# Tuning a nanobody against the autoproteolytic subunit of DNA polymerase V

The target is the autoproteolytic subunit of bacterial DNA polymerase V, an error-prone enzyme that copies past damaged DNA. The site is a set of beta strands and adjoining loops, with a mixture of aromatic, aliphatic and charged side chains.

Target sequence: MDKILDLNDLVIKHPQATFFVRVSGNSMINAGIKDGDILVIDKSLEPVEGKIVIANVDGEFVLKRIRKKGGKLYLYPENSDFNPIEIKEGMECEIWGVVTYVIHTIL

The binder is a nanobody of 116 residues, which starts as: QVQLQESGGGLVQPGGSLRLSCAASGDISIMAMLGWYRQSPGKQRELVATILNGGFELHVYSVKGRFTISRENAKNAWYLQMNSLKPEDTGVYYCHAQSRGGVDSWGQGTQVTVSS

Backbone model:
């Protein structure tokens, strides 16, 4: 196989729905997402259990993992210093996009 | 609802640069989103870049590495620095703000033309 590795081919499945997001903060550090990382976001993907998403919850954008516990839906941080958000009736919650890749600069 | 006014558009050669500015009539520090959209001829308006509250800067794939969004809360303004411009970047650019309550505000648009 004489194929050159092309990161665009690897990470971009739906170009019209793909966004790159620079992260500020450490709410997802235990998932390997650090301050300053670049996330690849795909708005076309279904936001199911276990996925990391950018969501707008009552006007605040957050980066969290989707969890289902005891029949309830939560947005969980991957950092014990941050609190999960229970998604209750009456809250406005929009899943903006699903995180598919993290691009971390090591230098 | 705030009033938004763009400036900085114009005609530029491929490979050139432009800086768009958006001035707002109100406090931008409390907004959920501060961003830029564009509309190319014959196409729908599309998101280019946005600053989200919570510390996120988002760029559409086609402009990653070429465009930079920034803000100056003290001036109630935000900017789009556009480098390495291509003919496909031609269109009307609109600044956009969204309140935490989901109310959208739009500028009138500024024309950017990249002509070889």
């Amino acid at each position: 196989m004489d194929k050159i590795l092309d990161l665009n081919d690897l990470v971009i499945k739906h170009p019209q729905a793909t966004f790159f997001v620079r992260v500020s903060g450490n709410s997802m550090i235990n998932a390997g997402i650090k301050d300053g990382d670049i996330l690849v976001i795909d708005k076309s993907l279904e936001p199911v259990e276990g996925k990391i998403v950018i969501a707008n919850v009552d006007g605040e954008f957050v980066l969290k993992r989707i969890r289902k516990k005891g029949g309830k839906l939560y947005l969980y941080p991957e950092n014990s210093d941050f609190n999960p958000i229970e998604i209750k009736e009456g809250m406005e919650c929009e899943i903006w996009g699903v995180v598919t890749y993290v691009i971390h600069t090591i230098l | 609802q705030v009033q938004l006014q763009e400036s900085g558009g114009g005609l530029v050669q491929p490979g050139g640069s432009l800086r768009l500015s958006c001035a707002a009539s109100g406090d931008i520090s409390i907004m959920a989103m501060l961003g830029w959209y564009r509309q190319s001829p014959g196409k729908q308006r599309e998101l280019v870049a946005t600053i989200l509250n919570g510390g996120f800067e988002l760029h559409v794939y086609s402009v990653k590495g070429r465009f930079t969004i920034s803000r100056e809360n003290a001036k109630n303004a935000w900017y789009l620095q556009m480098n390495s411009l291509k003919p496909e970047d031609t269109g009307v650019y609109y600044c956009h703000a969204q309140s935490r309550g989901g109310v959208d505000s739009w500028g009138q648009g500024t024309q950017v033309t990249v002509s070889s």

All structures and binding effects described here are computed predictions, and none has been measured. Residues are numbered sequentially along each chain, without an antibody numbering scheme. Each round mutates the working design, meaning the best so far, and is compared with it.

## Round 1: Met33 to Arg

Does changing binder Met33 to Arg improve binding to the target?

Prediction: Yes, and the variant becomes the working design.

Met33, in the CDR1 loop, rests against target Phe61. Arginine keeps that contact, reaches target Trp96 and forms a salt bridge with target Glu94. Its long stem and charged tip seem to suit an aromatic patch with an acid beside it. Elsewhere, binder Leu52 gains contact with target Trp96, while binder Tyr61 lets go of target Asn8.

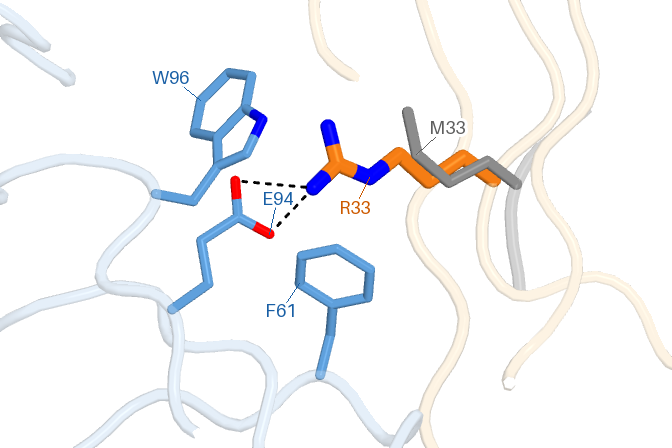
Met33 to Arg, with the old side chain in gray, the new one in orange, and target Phe61, Glu94 and Trp96 in blue. Dashes in these pictures mark polar contacts in a single prediction; only those that persist from model to model count as bonds in the text.

## Round 2: Leu52 to Gly

Does Leu52 to Gly, in the binder's CDR2 loop, improve or worsen binding?

Prediction: It worsens it greatly.

Leu52 lies against target Phe61 and Trp96. With glycine, the nanobody has no reliable placement on the target, probably because nothing remains at this position to cover those rings.

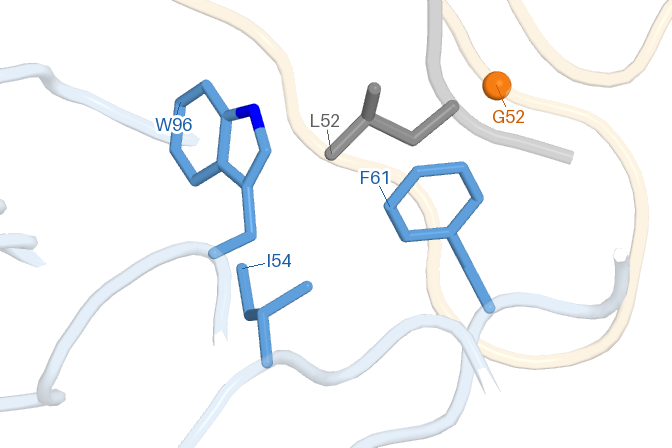
Leu52 to Gly, overlaid on the earlier design's pose, with target Ile54, Phe61 and Trp96.

## Round 3: Leu52 to Tyr

Is binding diminished in the binder's Leu52 to Tyr variant?

Prediction: Yes, sharply.

Tyrosine could in principle stack with target Phe61 and Trp96, but no convincing complex emerges. Its rigid ring and polar hydroxyl may fit poorly in leucine's space.

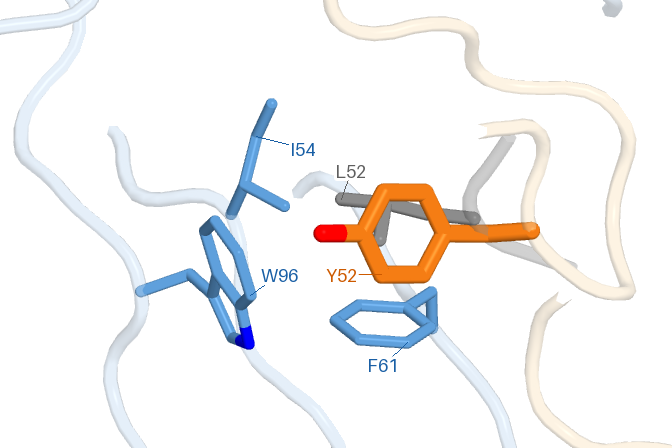
Leu52 to Tyr beside target Ile54, Phe61 and Trp96.

## Round 4: Leu52 to Ile

What does binder Leu52 to Ile do to affinity?

Prediction: It reduces it severely.

Isoleucine matches leucine in size and greasiness, yet the binding mode becomes uncertain. It branches closer to the backbone, which suggests that shape matters against target Phe61 and Trp96.

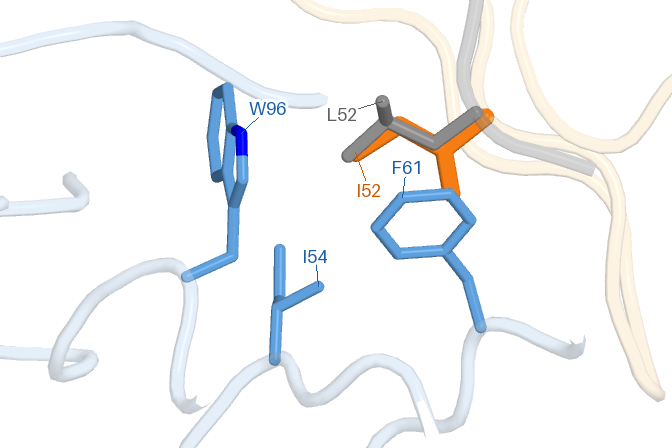
Leu52 to Ile with target Ile54, Phe61 and Trp96.

## Round 5: Arg33 to Tyr and Gly54 to Phe

Do the binder mutations Arg33 to Tyr and Gly54 to Phe improve binding?

Prediction: No, they make it far worse.

Tyrosine cannot reproduce arginine's salt bridge to target Glu94. Phenylalanine adds a large ring in CDR2, where glycine only grazes target Glu60 and Phe61. The variant cannot be placed with confidence, and either mutation could be responsible.

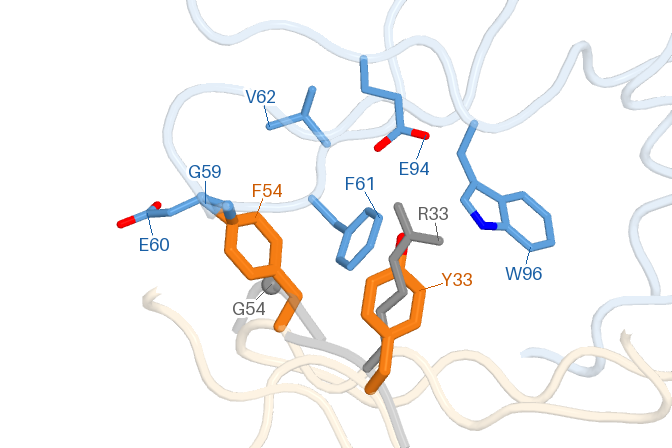
Arg33 to Tyr and Gly54 to Phe, with target residues including Glu60, Phe61, Glu94 and Trp96.

## Round 6: Arg33 to Leu

Does binder Arg33 to Leu help or hurt binding?

Prediction: It hurts it badly.

Arginine's contacts with target Phe61, Trp96 and Glu94 give way to an unresolved interface. Lost charge may be only part of the reason, since the uncharged starting methionine also reaches the target's Phe61. A long, unbranched chain may simply fit better.

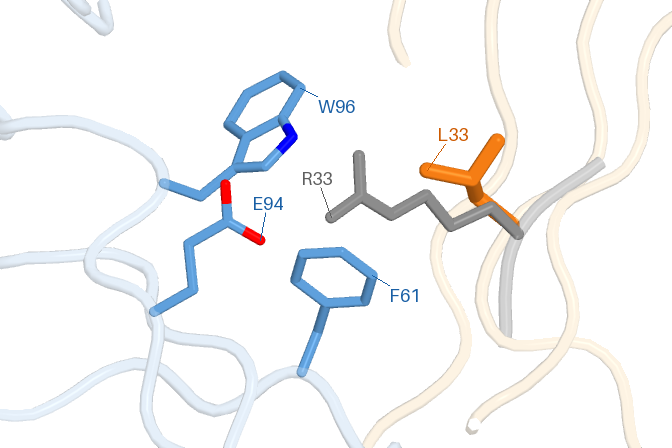
Arg33 to Leu near target Phe61, Glu94 and Trp96.

## Round 7: Gly54 to Met and His59 to Met

Is binding diminished when the binder carries Gly54 to Met and His59 to Met?

Prediction: Yes, by a wide margin.

In the working design, CDR2's His59 makes a backbone hydrogen bond with target Arg22. Methionine could make that bond too, so suspicion falls on the added bulk at binder position 54. With both changed together and no dependable structure, that remains a guess.

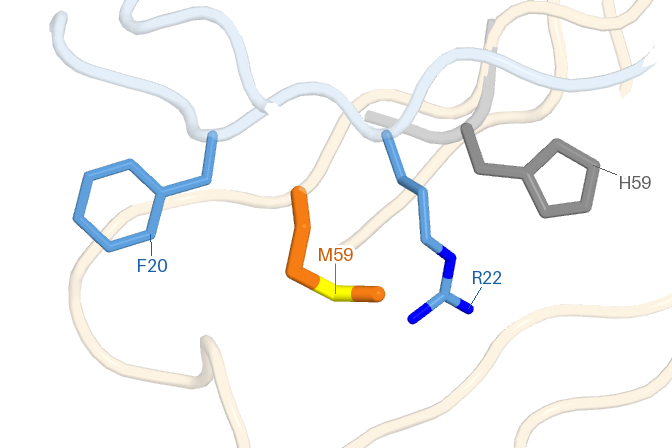
His59 to Met, superimposed on the earlier design's pose, with target Phe20 and Arg22.

## Round 8: Asn53 to Ser

How does binder Asn53 to Ser affect affinity?

Prediction: It lowers it steeply.

Asn53, in CDR2, bonds backbone to backbone with target Phe61. Serine has the same backbone groups, yet the variant finds no well-defined position on the target. The contacts do not explain this loss.

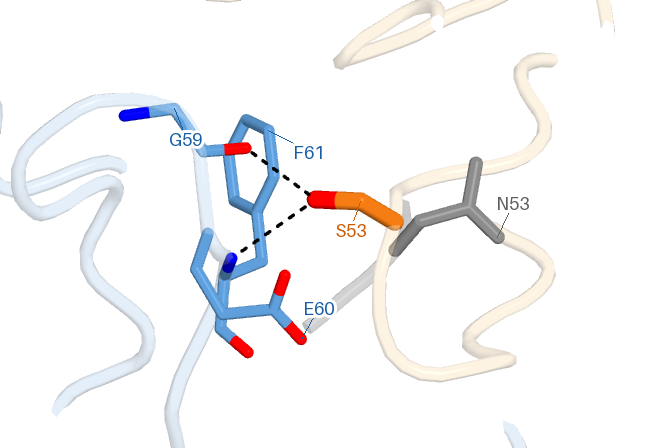
Asn53 to Ser beside target Gly59, Glu60 and Phe61.

## Round 9: Gly54 to Ser

Does binder Gly54 to Ser improve binding?

Prediction: No, it makes binding much worse.

Gly54 hardly meets target Glu60 and Phe61, but even this small side chain leaves the complex in doubt. Glycine allows backbone angles that other residues resist, and CDR2 may need that freedom here.

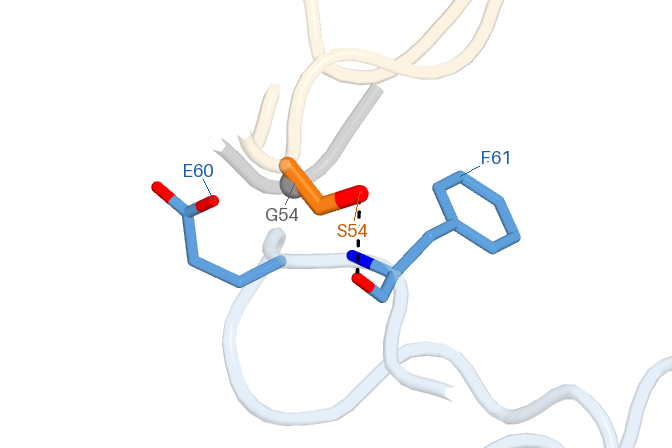
Gly54 to Ser next to target Glu60 and Phe61.

## Round 10: Gly54 to Leu

Is binding better or worse with Gly54 to Leu in the binder?

Prediction: Far worse.

Leucine offers a hydrophobic group where glycine only brushes target Phe61, but no credible bound arrangement results. As polar serine also fails, limited room or loop geometry is a likelier cause than polarity.

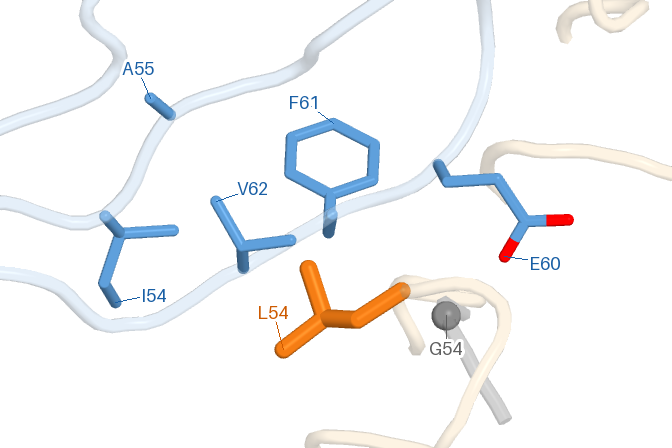
Gly54 to Leu, laid over the earlier design's pose, with target Ile54, Ala55, Glu60, Phe61 and Val62.

## Round 11: Ala32 to Val and Leu52 to Phe

Is binding weakened by the binder mutations Ala32 to Val and Leu52 to Phe?

Prediction: Yes, greatly.

In CDR1, Val32 skims target Gly59 and Phe61 just as alanine does. Binder Phe52 keeps leucine's contacts with target Phe61 and Trp96 and adds target Ile54. These contacts do not account for the drop, though either larger side chain might strain the fit.

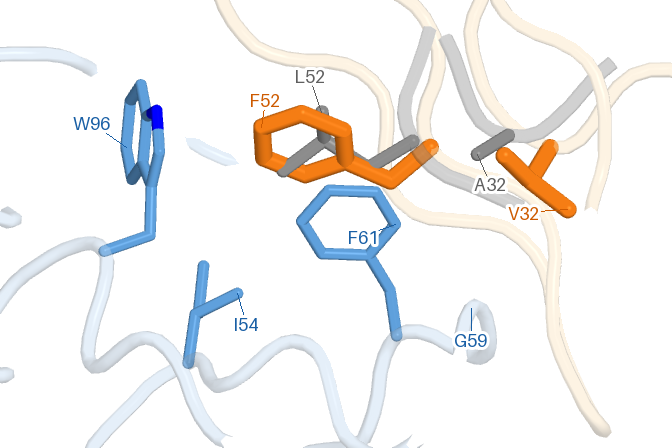
Leu52 to Phe and Ala32 to Val among target Ile54, Gly59, Phe61 and Trp96.

## Round 12: Leu52 to Ser

What happens to affinity when binder Leu52 changes to Ser?

Prediction: It falls a long way.

Small, polar serine is probably a poor substitute for leucine against the rings of target Phe61 and Trp96. The nanobody no longer settles into a clear orientation.

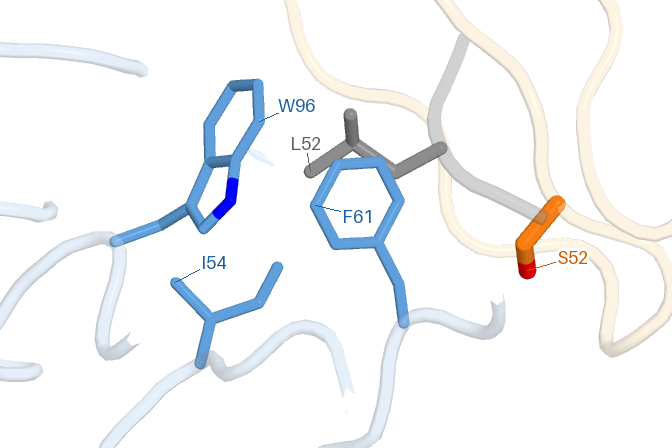
Leu52 to Ser alongside target Ile54, Phe61 and Trp96.

## Round 13: Gly55 to Ser and Glu57 to Lys

Do Gly55 to Ser and Glu57 to Lys, both in the binder's CDR2, improve binding?

Prediction: No, they make it far worse.

Gly55 has no consistent partner on the target, while Glu57 shares a backbone hydrogen bond with target Ser24. The double mutant yields no trustworthy complex. Reversed charge or lost flexibility could be at fault, and this round cannot separate them.

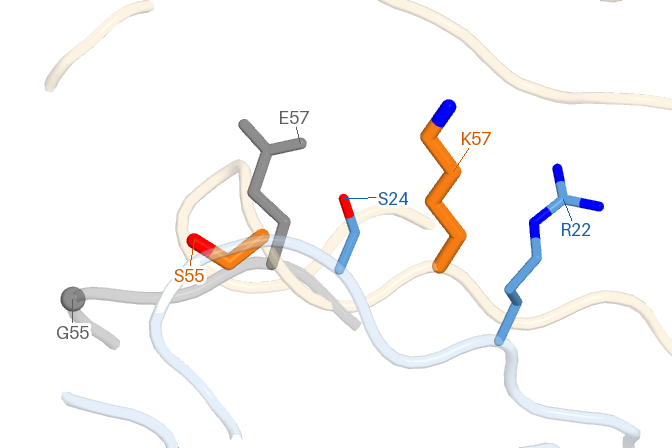
Glu57 to Lys and Gly55 to Ser, overlaid on the earlier design's pose, with target Arg22 and Ser24.

## Round 14: Gly55 to Glu and Phe56 to Leu

Do Gly55 to Glu and Phe56 to Leu, both in the binder's CDR2, improve or worsen binding?

Prediction: They improve it, and both join Arg33 in the working design.

Where glycine makes no lasting contact, Glu55 forms a salt bridge with target Lys64, leans on target Phe82 and bonds through its backbone to that of target Phe61. Leu56 trades phenylalanine's contact with target Val62 for target Ser24, Gly25, Ser27 and Leu63. The new charge pair is an appealing explanation, but the gain belongs to the mutations jointly.

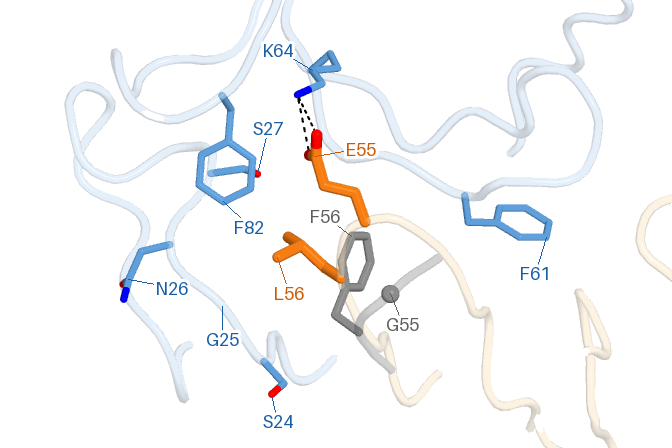
Phe56 to Leu and Gly55 to Glu, with target residues including Ser24, Ser27, Phe61, Lys64 and Phe82.

## Round 15: Gly54 to Asn

Is binding diminished in the binder's Gly54 to Asn variant?

Prediction: Yes, heavily.

Asparagine can often replace glycine in a tight turn. Here, beside target Glu60 and Phe61, it leaves the nanobody's placement uncertain, which suggests the loop has little tolerance for a side chain at this spot.

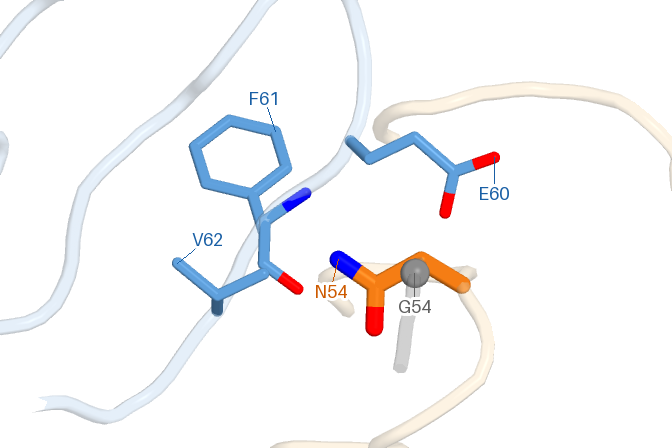
Gly54 to Asn near target Glu60, Phe61 and Val62.

## Round 16: Leu58 to Thr

What does binder Leu58 to Thr do to affinity?

Prediction: It reduces it sharply.

Leu58, in CDR2, covers target Val21, Val23 and Ile54, of which the shorter, more polar threonine reaches only Val21. Binder Arg33 also loses its salt bridge to target Glu94, and binder Leu56 and Arg100 slip off target Leu63 and Gly59, respectively. Binder Thr50 does gain contact with target Trp96, but the scattered losses suggest that leucine anchors the wider interface.

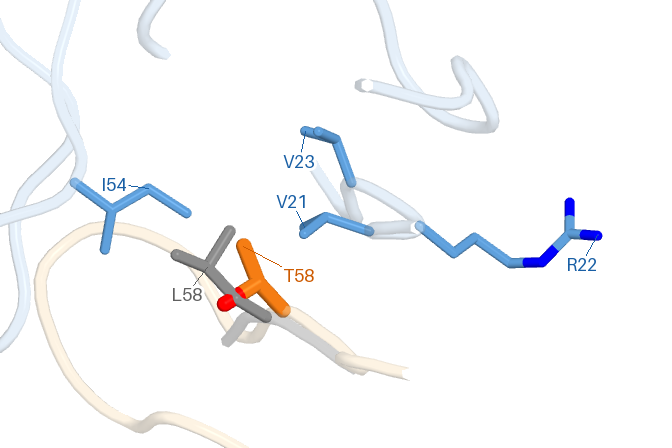
Leu58 to Thr with target Val21, Arg22, Val23 and Ile54.

## Round 17: Leu52 to Thr

Does binder Leu52 to Thr improve binding?

Prediction: No, it makes binding much worse.

No reliable bound structure emerges. Threonine combines isoleucine's early branch with serine's hydroxyl, and neither feature appears to suit the surface of target Phe61 and Trp96.

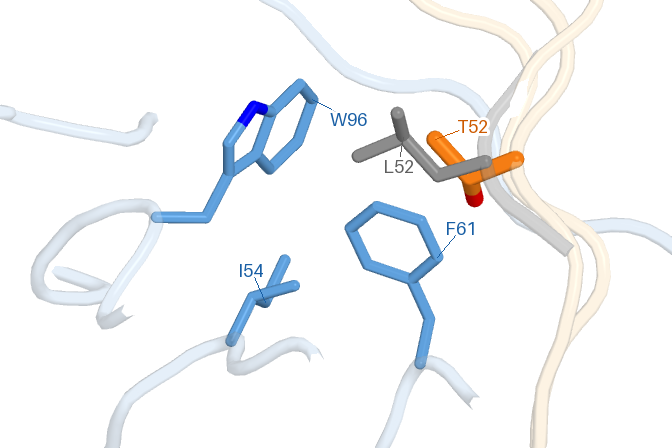
Leu52 to Thr beside target Ile54, Phe61 and Trp96.

## Round 18: Asn53 to Ser

In the current working design, does Asn53 to Ser improve or worsen binding?

Prediction: It improves it, and Ser53 is carried forward.

Serine keeps the backbone hydrogen bond to target Phe61, while binder Leu56 loses touch with target Gly25. Neither explains the gain. The same mutation fares very badly in round 8, before the binder has Glu55 and Leu56, so its effect seems to depend on the surrounding loop.

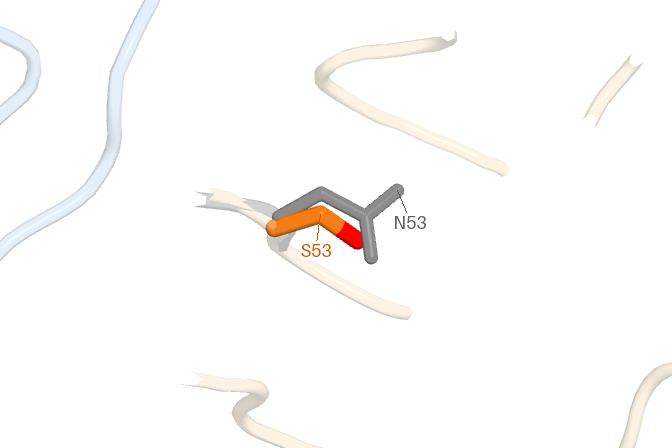
Asn53 to Ser, with no target residue near enough to be drawn.

## Round 19: Arg33 to Met

Is binding diminished when binder Arg33 reverts to Met?

Prediction: No, it is about the same, and the working design keeps Arg33.

Methionine retains contact with target Phe61 and gives up the salt bridge to target Glu94. Arginine's advantage from round 1 has faded, perhaps because the altered CDR2 now carries more of the interface.

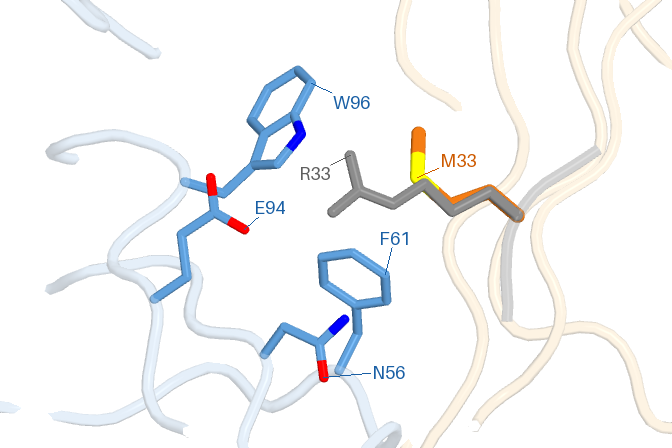
Arg33 to Met with target Asn56, Phe61, Glu94 and Trp96.

## The final design

The best design combines Met33 to Arg, Asn53 to Ser, Gly55 to Glu and Phe56 to Leu. It is predicted to bind far better than the starting nanobody, and its interface is modelled with confidence.

Final sequence: QVQLQESGGGLVQPGGSLRLSCAASGDISIMARLGWYRQSPGKQRELVATILSGELELHVYSVKGRFTISRENAKNAWYLQMNSLKPEDTGVYYCHAQSRGGVDSWGQGTQVTVSS

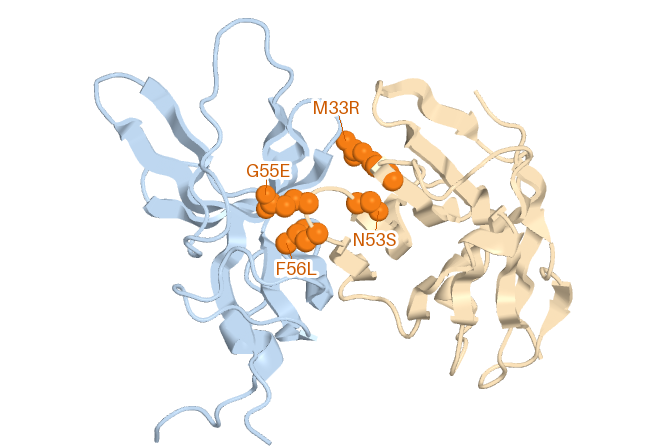
The whole final complex, with the target in pale blue, the binder in pale orange and side chains that differ from the start as orange spheres.

## What this target wants from a binder

The predictions favor a binder that pairs backbone with backbone. Binder Glu57, His59 and Tyr61 run along target Ser24, Arg22 and Phe20, while binder Ser53 and Glu55 bond to target Phe61. Nearby, the binder's framework residues Leu47, Val60 and Val63 cover target Phe19, though no round tests them.

Among the binder's side chains, the predictions favor leucine at 52, against target Phe61 and Trp96, and leucine at 58, against target Val21, Val23 and Ile54. Binder position 54 does best as glycine. Glu55, facing target Lys64, is favored together with Leu56, and Ser53 helps only in the design that has that pair. Binder position 33 suits a long, flexible chain, with arginine and methionine about equal in the final setting.

The predictions argue against a side chain at binder position 54, leucine at 33, threonine at 58 and even a close substitute for leucine at 52. They also caution against judging by contacts alone, since a glycine that scarcely meets the target is among the hardest residues to replace.